# A helical minibinder against Pneumocystis RecQ-mediated genome instability protein 1

The target is RecQ-mediated genome instability protein 1 from Pneumocystis, or possibly one domain of it. Its site combines helices, strands and loops, offering hydrophobic side chains, charged groups and exposed backbone.

Target sequence: MNLRAEKVLKFLESKFLYVHLNWVEETLHQIDVSLNDKQLEQQIIQYLLNSDIKKSLTFQSCLPADIFDKHNQVLPGPYCLQIIHVQDIGISIFNQLEYLEQFDESGTIKSYNVIWNNLSDIDDDEILDTDKPASKKFCKLLLEDSSGLCVWAIEHKPIKHIHIGINLGTKILLKNILVLRGVLILNPSNITFLGGQIFELNKNYFPSGLKNQLKSALYNMNI

Starting sequence of the 64-residue binder: NDEKYMVKILLDLLELVVDAVETEKIAKEARELGDRVKDNIKNVKDKKIKEEGLKEVEKILDKI

Here is the predicted structure of the unmutated complex.
Amino acid sequence: MNLRAEKVLKFLESKFLYVHLNWVEETLHQIDVSLNDKQLEQQIIQYLLNSDIKKSLTFQSCLPADIFDKHNQVLPGPYCLQIIHVQDIGISIFNQLEYLEQFDESGTIKSYNVIWNNLSDIDDDEILDTDKPASKKFCKLLLEDSSGLCVWAIEHKPIKHIHIGINLGTKILLKNILVLRGVLILNPSNITFLGGQIFELNKNYFPSGLKNQLKSALYNMNI
Amino acid sequence: NDEKYMVKILLDLLELVVDAVETEKIAKEARELGDRVKDNIKNVKDKKIKEEGLKEVEKILDKI
Repeated sequence: MNLRAEKVLKFLESKFLYVHLNWVEETLHQIDVSLNDKQLEQQIIQYLLNSDIKKSLTFQSCLPADIFDKHNQVLPGPYCLQIIHVQDIGISIFNQLEYLEQFDESGTIKSYNVIWNNLSDIDDDEILDTDKPASKKFCKLLLEDSSGLCVWAIEHKPIKHIHIGINLGTKILLKNILVLRGVLILNPSNITFLGGQIFELNKNYFPSGLKNQLKSALYNMNI
Repeated sequence: NDEKYMVKILLDLLELVVDAVETEKIAKEARELGDRVKDNIKNVKDKKIKEEGLKEVEKILDKI
């Protein structure tokens, strides 16, 4: 065990990120040894956020193993989780497909909030605030901890970062989270977005993979 | 259809939260969720699905 690895462990632990020593040692071999401490911290966090936490994190920030038996409880955390699935249950699949069809390589796509406000009937009496998180967006998430335990979570109040185009594997930190019948109830005050992704999950995901998922779901409803 | 399925999911979610109400704090959270569910159902294009959905929201909220 070397002093750089210990320094990195202490830094990450101060942020509630409890990593395996062997993961840190392997990752440090990929990082320029001439970097100062601040540059090292910035790089190691980016490697961690782009990892699968099942390989990088120990179990200290895991959900309780009996999470599915919990009801009407506030769990203090902190829990470090990664987002592995997002479903908007407040907007029809057809309208979500129209959003994805407008996506192009030039990046002229409007934000998810703006597009859904504009997909209402052609009635000019409906003027909506485009700077506000979409009240129509209503996402359900599948969250995974480092043990591989998965739990459903509901966007109870609008949360700006949550939408169907979010990178899969995005890391989040949850604190003081309400659990109802084994489902996590998310409010903006309970969640910190750390960022990142899991490359394998996103490789062919957005927009084409997601379009195919939505088309398949629509087909299965209507046959 | 797609809109009917969406409304069903929203109503099931609302009922999950309303059935869990044991305190004034959770009751307030449940009513806020109900308002948000109504907002989403109001944007449904099918008039029959919209009207039935809004009635079901009020029915669920009356349990509080």

The binder's first helix runs from target Ile93 and Phe94, past target Ile89 and Phe138, to target Arg181. A loop passes target Asn72, and the second helix returns along target His156 and Lys136. All structures and outcomes here come from computation, with nothing measured at the bench. Each variant mutates the current lead, initially the starting binder, and is compared with it.

## The first helix and the adjoining loop

The variant p.Glu3Met/p.Leu10Pro greatly underperforms in silico and is set aside. Binder Glu3 only grazes target Ser92, whereas binder Leu10 rests against target Ile89, Gly90 and Phe138. The mutant cannot be placed reliably, so its contacts are unknown. Proline lacks the backbone NH that a helix needs, so it may distort the helix as well as remove hydrophobic contact.

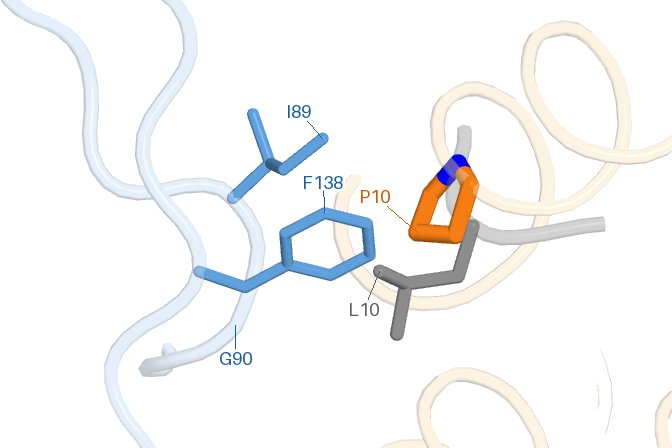
The p.Leu10Pro mutation beside target Ile89, Gly90 and Phe138, with the old side chain gray, the new one orange and target residues blue. Each close-up shows one of several predicted models, with close polar atoms joined by dashes; the text follows the consensus of the predictions, so the two can differ.

With p.Leu16Phe/p.Glu22Asp, predicted binding is improved, and this becomes the current lead. Like the leucine, binder Phe16 lies against target Arg181 and Val183, and it adds a backbone hydrogen bond to that arginine. The shorter Asp22 keeps the binder's hydrogen bond to target Asn72 and adds one to target His71. Nearby, binder Ala20 gains a backbone hydrogen bond to target His71, while binder Val17 and Ala20 leave target Leu180. Either mutation could drive the gain.

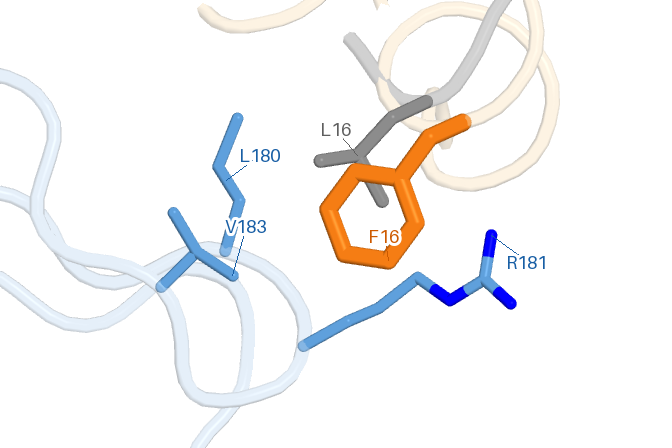
The p.Leu16Phe mutation with target Leu180, Arg181 and Val183.

The pair p.Asp2His/p.Tyr5Glu is predicted to destabilize the complex severely and is dropped. Binder Asp2 hydrogen-bonds to the backbone of target Ile93 and Phe94; histidine touches target Ser92 and Phe94 without those bonds. A carboxylate suits the free NH groups at the start of a target helix, which may explain the loss. Binder Glu5 still meets target Met221, but probably suits that nonpolar neighbor less well than tyrosine does.

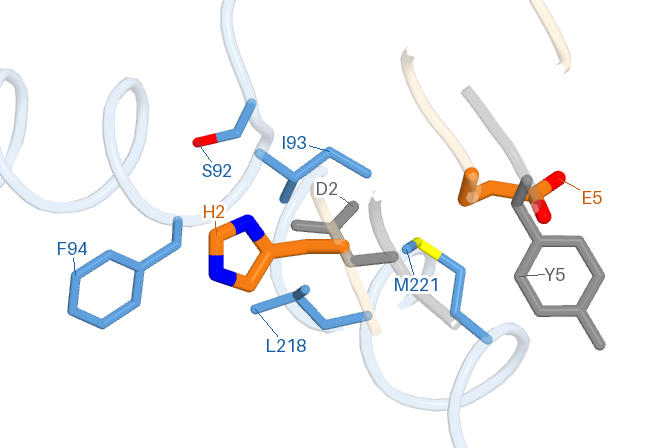
The p.Asp2His/p.Tyr5Glu mutations with target Ser92, Ile93, Phe94, Leu218 and Met221.

For p.Tyr5Leu/p.Asp22Lys, predicted binding is sharply reduced, and the current lead stands. Neither new residue holds a lasting contact, so their links to target Met221, His71 and Asn72 disappear. The binder shifts, its Asp12 forming a salt bridge with target Arg181 while its Asp2 loses the bonds to the target backbone. The missing ring, the reversed charge or both could be responsible.

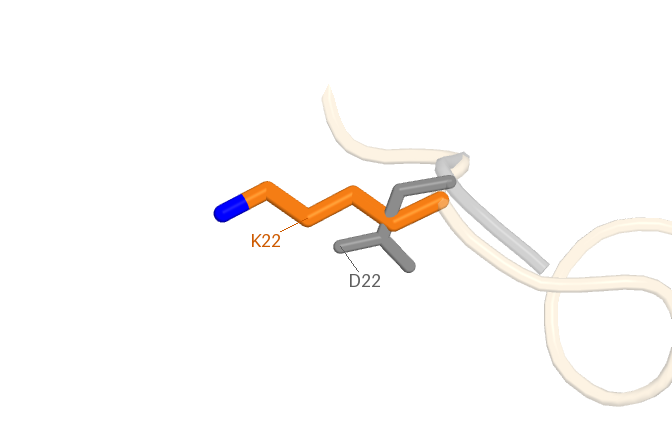
The p.Asp22Lys mutation, with the old binder superimposed on the new pose.

With p.Asp22Thr/p.Asn43Gly, predicted binding is essentially unchanged, and neither mutation is kept. Binder Thr22 hydrogen-bonds to target Asn72 but no longer to target His71. Binder Gly43 gives up the asparagine's contact with target Lys136 and merely brushes target Ala134 and Ser135. Unless the mutations offset each other, both lost contacts seem dispensable.

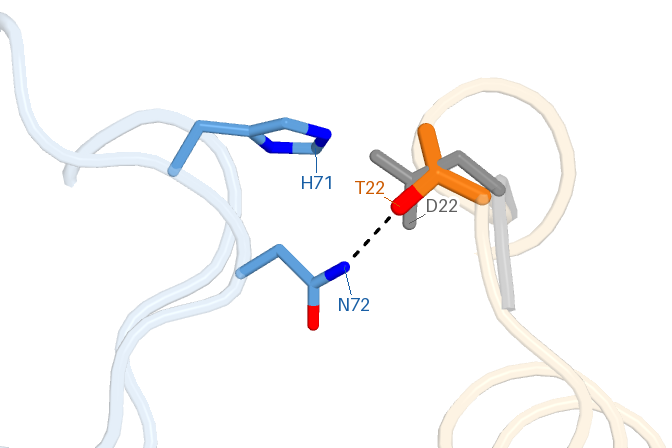
The p.Asp22Thr mutation with target His71 and Asn72.

## The paired helices across the site

The variant p.Leu10Arg/p.Arg36Ser underperforms by a wide margin in silico and is discarded. In the current lead, Leu10 covers target Ile89 and Phe138. Binder Arg36 hydrogen-bonds to the backbone of target Lys137, Glu155 and His156, forms a salt bridge with that glutamate, and lies along target Phe138, Lys157 and Pro158. The mutant has no dependable placement. Serine is probably too short to replace this network, and arginine at position 10 brings charge to a hydrophobic patch.

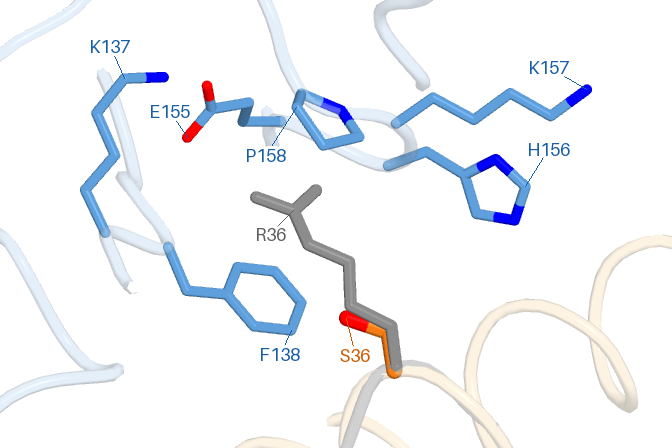
The p.Arg36Ser mutation, overlaid on the earlier design's pose, with target Lys137, Phe138 and Glu155 to Pro158.

For p.Leu33Val/p.Arg36Lys, predicted binding is greatly reduced, so the current lead stays. Binder Leu33 sits against target Phe138, which the smaller valine hardly reaches. Binder Lys36 retains contact with target Phe138 and a bond to the backbone of target Glu155, but loses the other hydrogen bonds and the salt bridge. Positive charge alone may be insufficient: arginine's flat guanidinium group can span backbone carbonyls that lysine's amine cannot reach together.

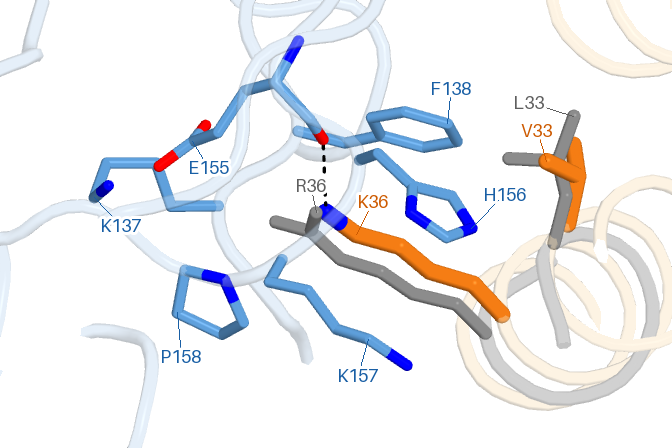
The p.Leu33Val/p.Arg36Lys mutations with target Lys137, Phe138, Glu155 and His156.

Combining p.Asp2Met/p.Glu32Leu is predicted to destabilize the complex strongly, and the pair is dropped. Binder Met2 touches target Ile93, Phe94, Leu218 and Met221, but lacks aspartate's bonds to the target backbone. Binder Leu32 gives up glutamate's salt bridge with target Lys157. Both losses could matter, although the parallel with p.Asp2His suggests that packing cannot replace hydrogen bonding at position 2.

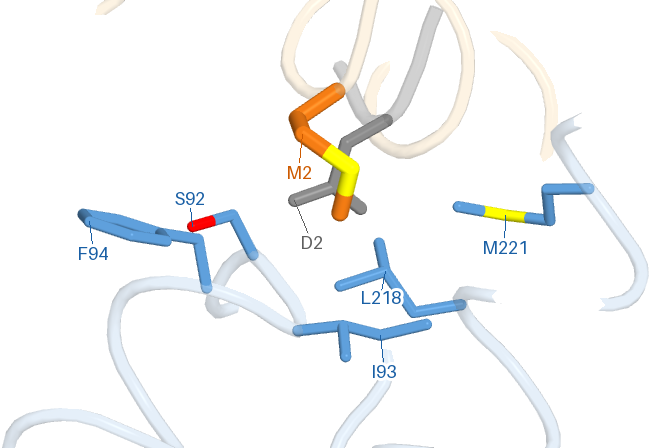
The p.Asp2Met mutation with target Ser92, Ile93, Phe94, Leu218 and Met221.

In silico, p.Met6Thr/p.Arg36Lys falls far below the current lead and is not retained. Binder Met6 normally stretches across target Gly90, Ile91 and Ser92, and the mutant's position is too uncertain to assign contacts. Threonine is shorter and less favorable in a helix, which may compound the cost of replacing binder Arg36.

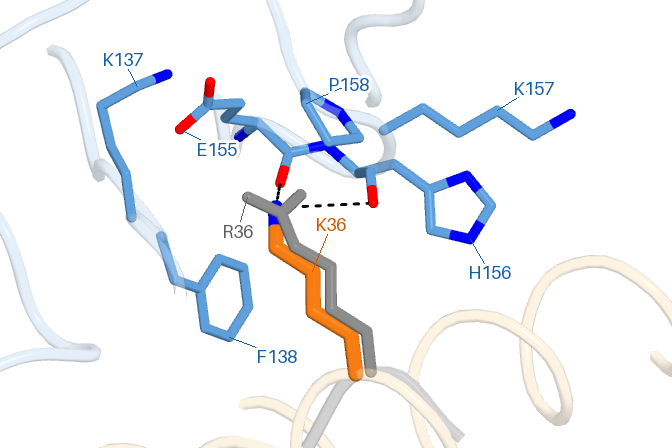
The p.Arg36Lys mutation with target Lys137, Phe138 and Glu155 to Pro158.

With p.Leu10Ala/p.Asn43Tyr, predicted binding is much reduced, and the variant is set aside. The original residues touch target Ile89 and Phe138, and target Lys136, respectively; no trustworthy arrangement emerges for their replacements. Alanine favors helices, so any cost at binder position 10 probably reflects lost hydrophobic bulk. Position 43 appears to tolerate glycine, but a large tyrosine could still be harmful.

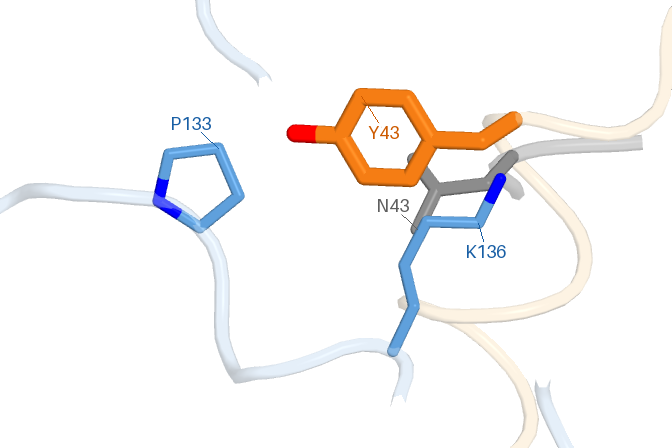
The p.Asn43Tyr mutation with target Pro133 and Lys136.

The variant p.Ala20Ile/p.Arg36Tyr heavily underperforms in silico and goes no further. Its fit on the target is unresolved. Binder Ala20 lies close against target His71 and Arg181, where isoleucine might be crowded. Tyrosine, though large, is unlikely to reproduce the hydrogen bonds that binder Arg36 donates.

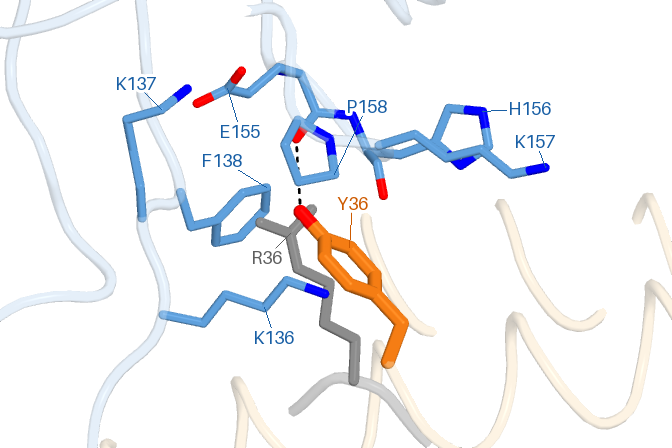
The p.Arg36Tyr mutation with target Lys136 to Phe138 and Glu155 to Pro158.

The variant p.Ile9Asn/p.Leu33Ile outperforms the current lead in silico and replaces it. Binder Asn9 keeps the contact with target Ile89, while position 33 moves from target Phe138 to target His156. Elsewhere, binder Asp2 gains a hydrogen bond to target Ser92, binder Leu13 reaches target Ile89, and binder Glu32 meets target His156. The salt bridges of binder Glu32 and Arg36 both disappear, suggesting that neither is essential. A subtle reseating may explain the gain, but the contacts single out neither mutation.

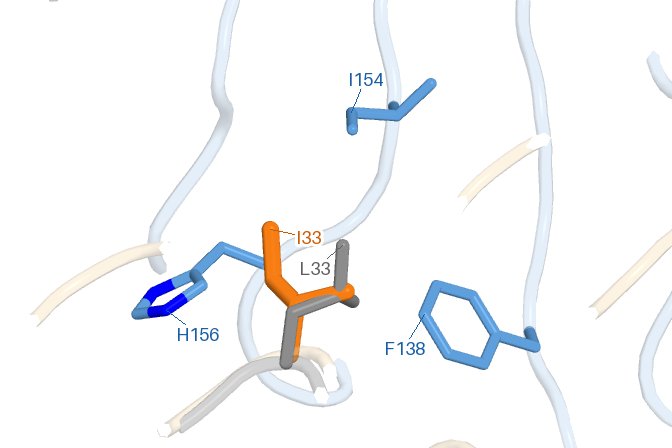
The p.Leu33Ile mutation with target Phe138, Ile154 and His156, the old binder superimposed on the new pose.

## The second helix and its flanks

For p.Lys42Arg/p.Lys47Gln, predicted binding is about the same, and the current lead is kept. Binder Lys42 only skims target Asp129, and arginine finds no persistent partner. Position 47, in the binder's third helix, makes no stable target contact with either side chain. Both positions appear peripheral.

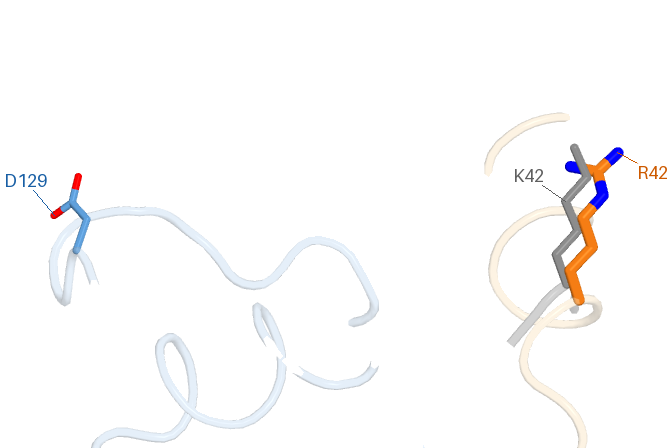
The p.Lys42Arg mutation with target Asp129.

The pair p.Thr23Asp/p.Glu29Ile is predicted to stabilize the complex and gives the new current lead. Binder Asp23 turns threonine's glancing contact with target Asn72 into a hydrogen bond. Binder Ile29 exchanges glutamate's hydrogen bond to target His156 for packing against it. A carboxylate can accept a bond from asparagine, and a histidine ring offers a face for nonpolar contact, so either mutation may contribute.

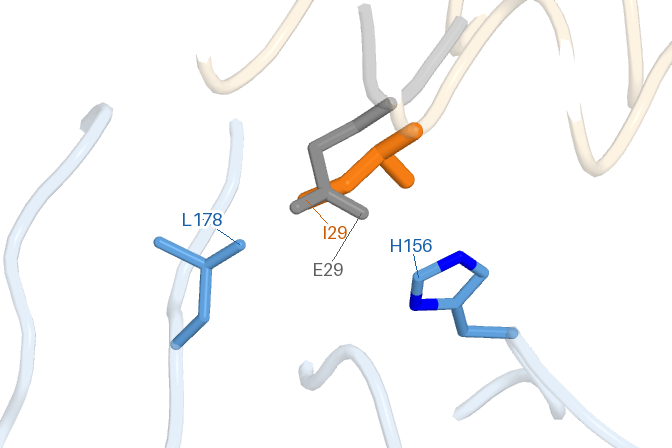
The p.Glu29Ile mutation with target His156 and Leu178.

With p.Ile26Asn/p.Arg36Leu, predicted binding is steeply reduced, and neither mutation is carried forward. Binder Ile26 contacts target Asn72, Leu178 and Leu180; asparagine hydrogen-bonds to target Asn72 but loses target Leu178. Binder Leu36 touches target Lys136 and Phe138, yet its side chain cannot donate arginine's hydrogen bonds. The first helix also loses contacts with target Ile89 and Gly90, and new ones from binder Asp39 and Asn40 apparently do not compensate.

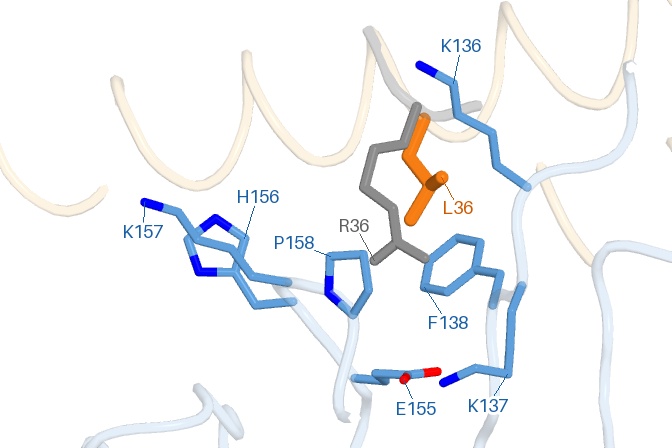
The p.Arg36Leu mutation with target Lys136 to Phe138 and Glu155 to Pro158.

## The interface as a whole

The best design carries p.Ile9Asn/p.Leu16Phe/p.Glu22Asp/p.Thr23Asp/p.Glu29Ile/p.Leu33Ile. It far outperforms the starting binder in silico, and its interface is predicted with confidence.

Final sequence: NDEKYMVKNLLDLLEFVVDAVDDEKIAKIAREIGDRVKDNIKNVKDKKIKEEGLKEVEKILDKI

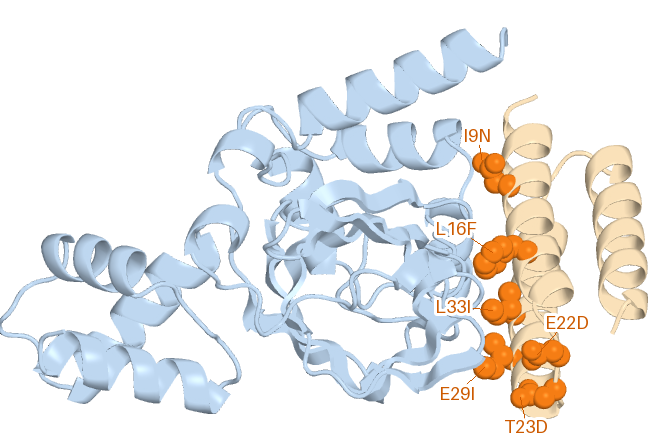
The whole final complex, with the target pale blue, the binder pale orange and side chains that differ from the start as orange spheres.

Because the mutations come in pairs, individual preferences remain inferences. The predictions favor binder side chains that bond to exposed target backbone: aspartate at position 2 and arginine at 36. Between these anchors they favor hydrophobic cover, especially binder Leu10 over target Ile89 and Phe138, with binder Tyr5, Met6 and Ile26 also retained. They further favor a binder with Phe16 against target Arg181, Ile29 and Ile33 against target His156, and short hydrogen-bonding residues at 22 and 23 facing target Asn72. Binder positions 42 and 47 appear permissive.

The predictions argue against proline, charge or a small side chain at binder position 10, lysine at 22, and trading the hydrogen bonds of binder Asp2 or Arg36 for bulk. At position 36, even lysine appears to be a poor substitute.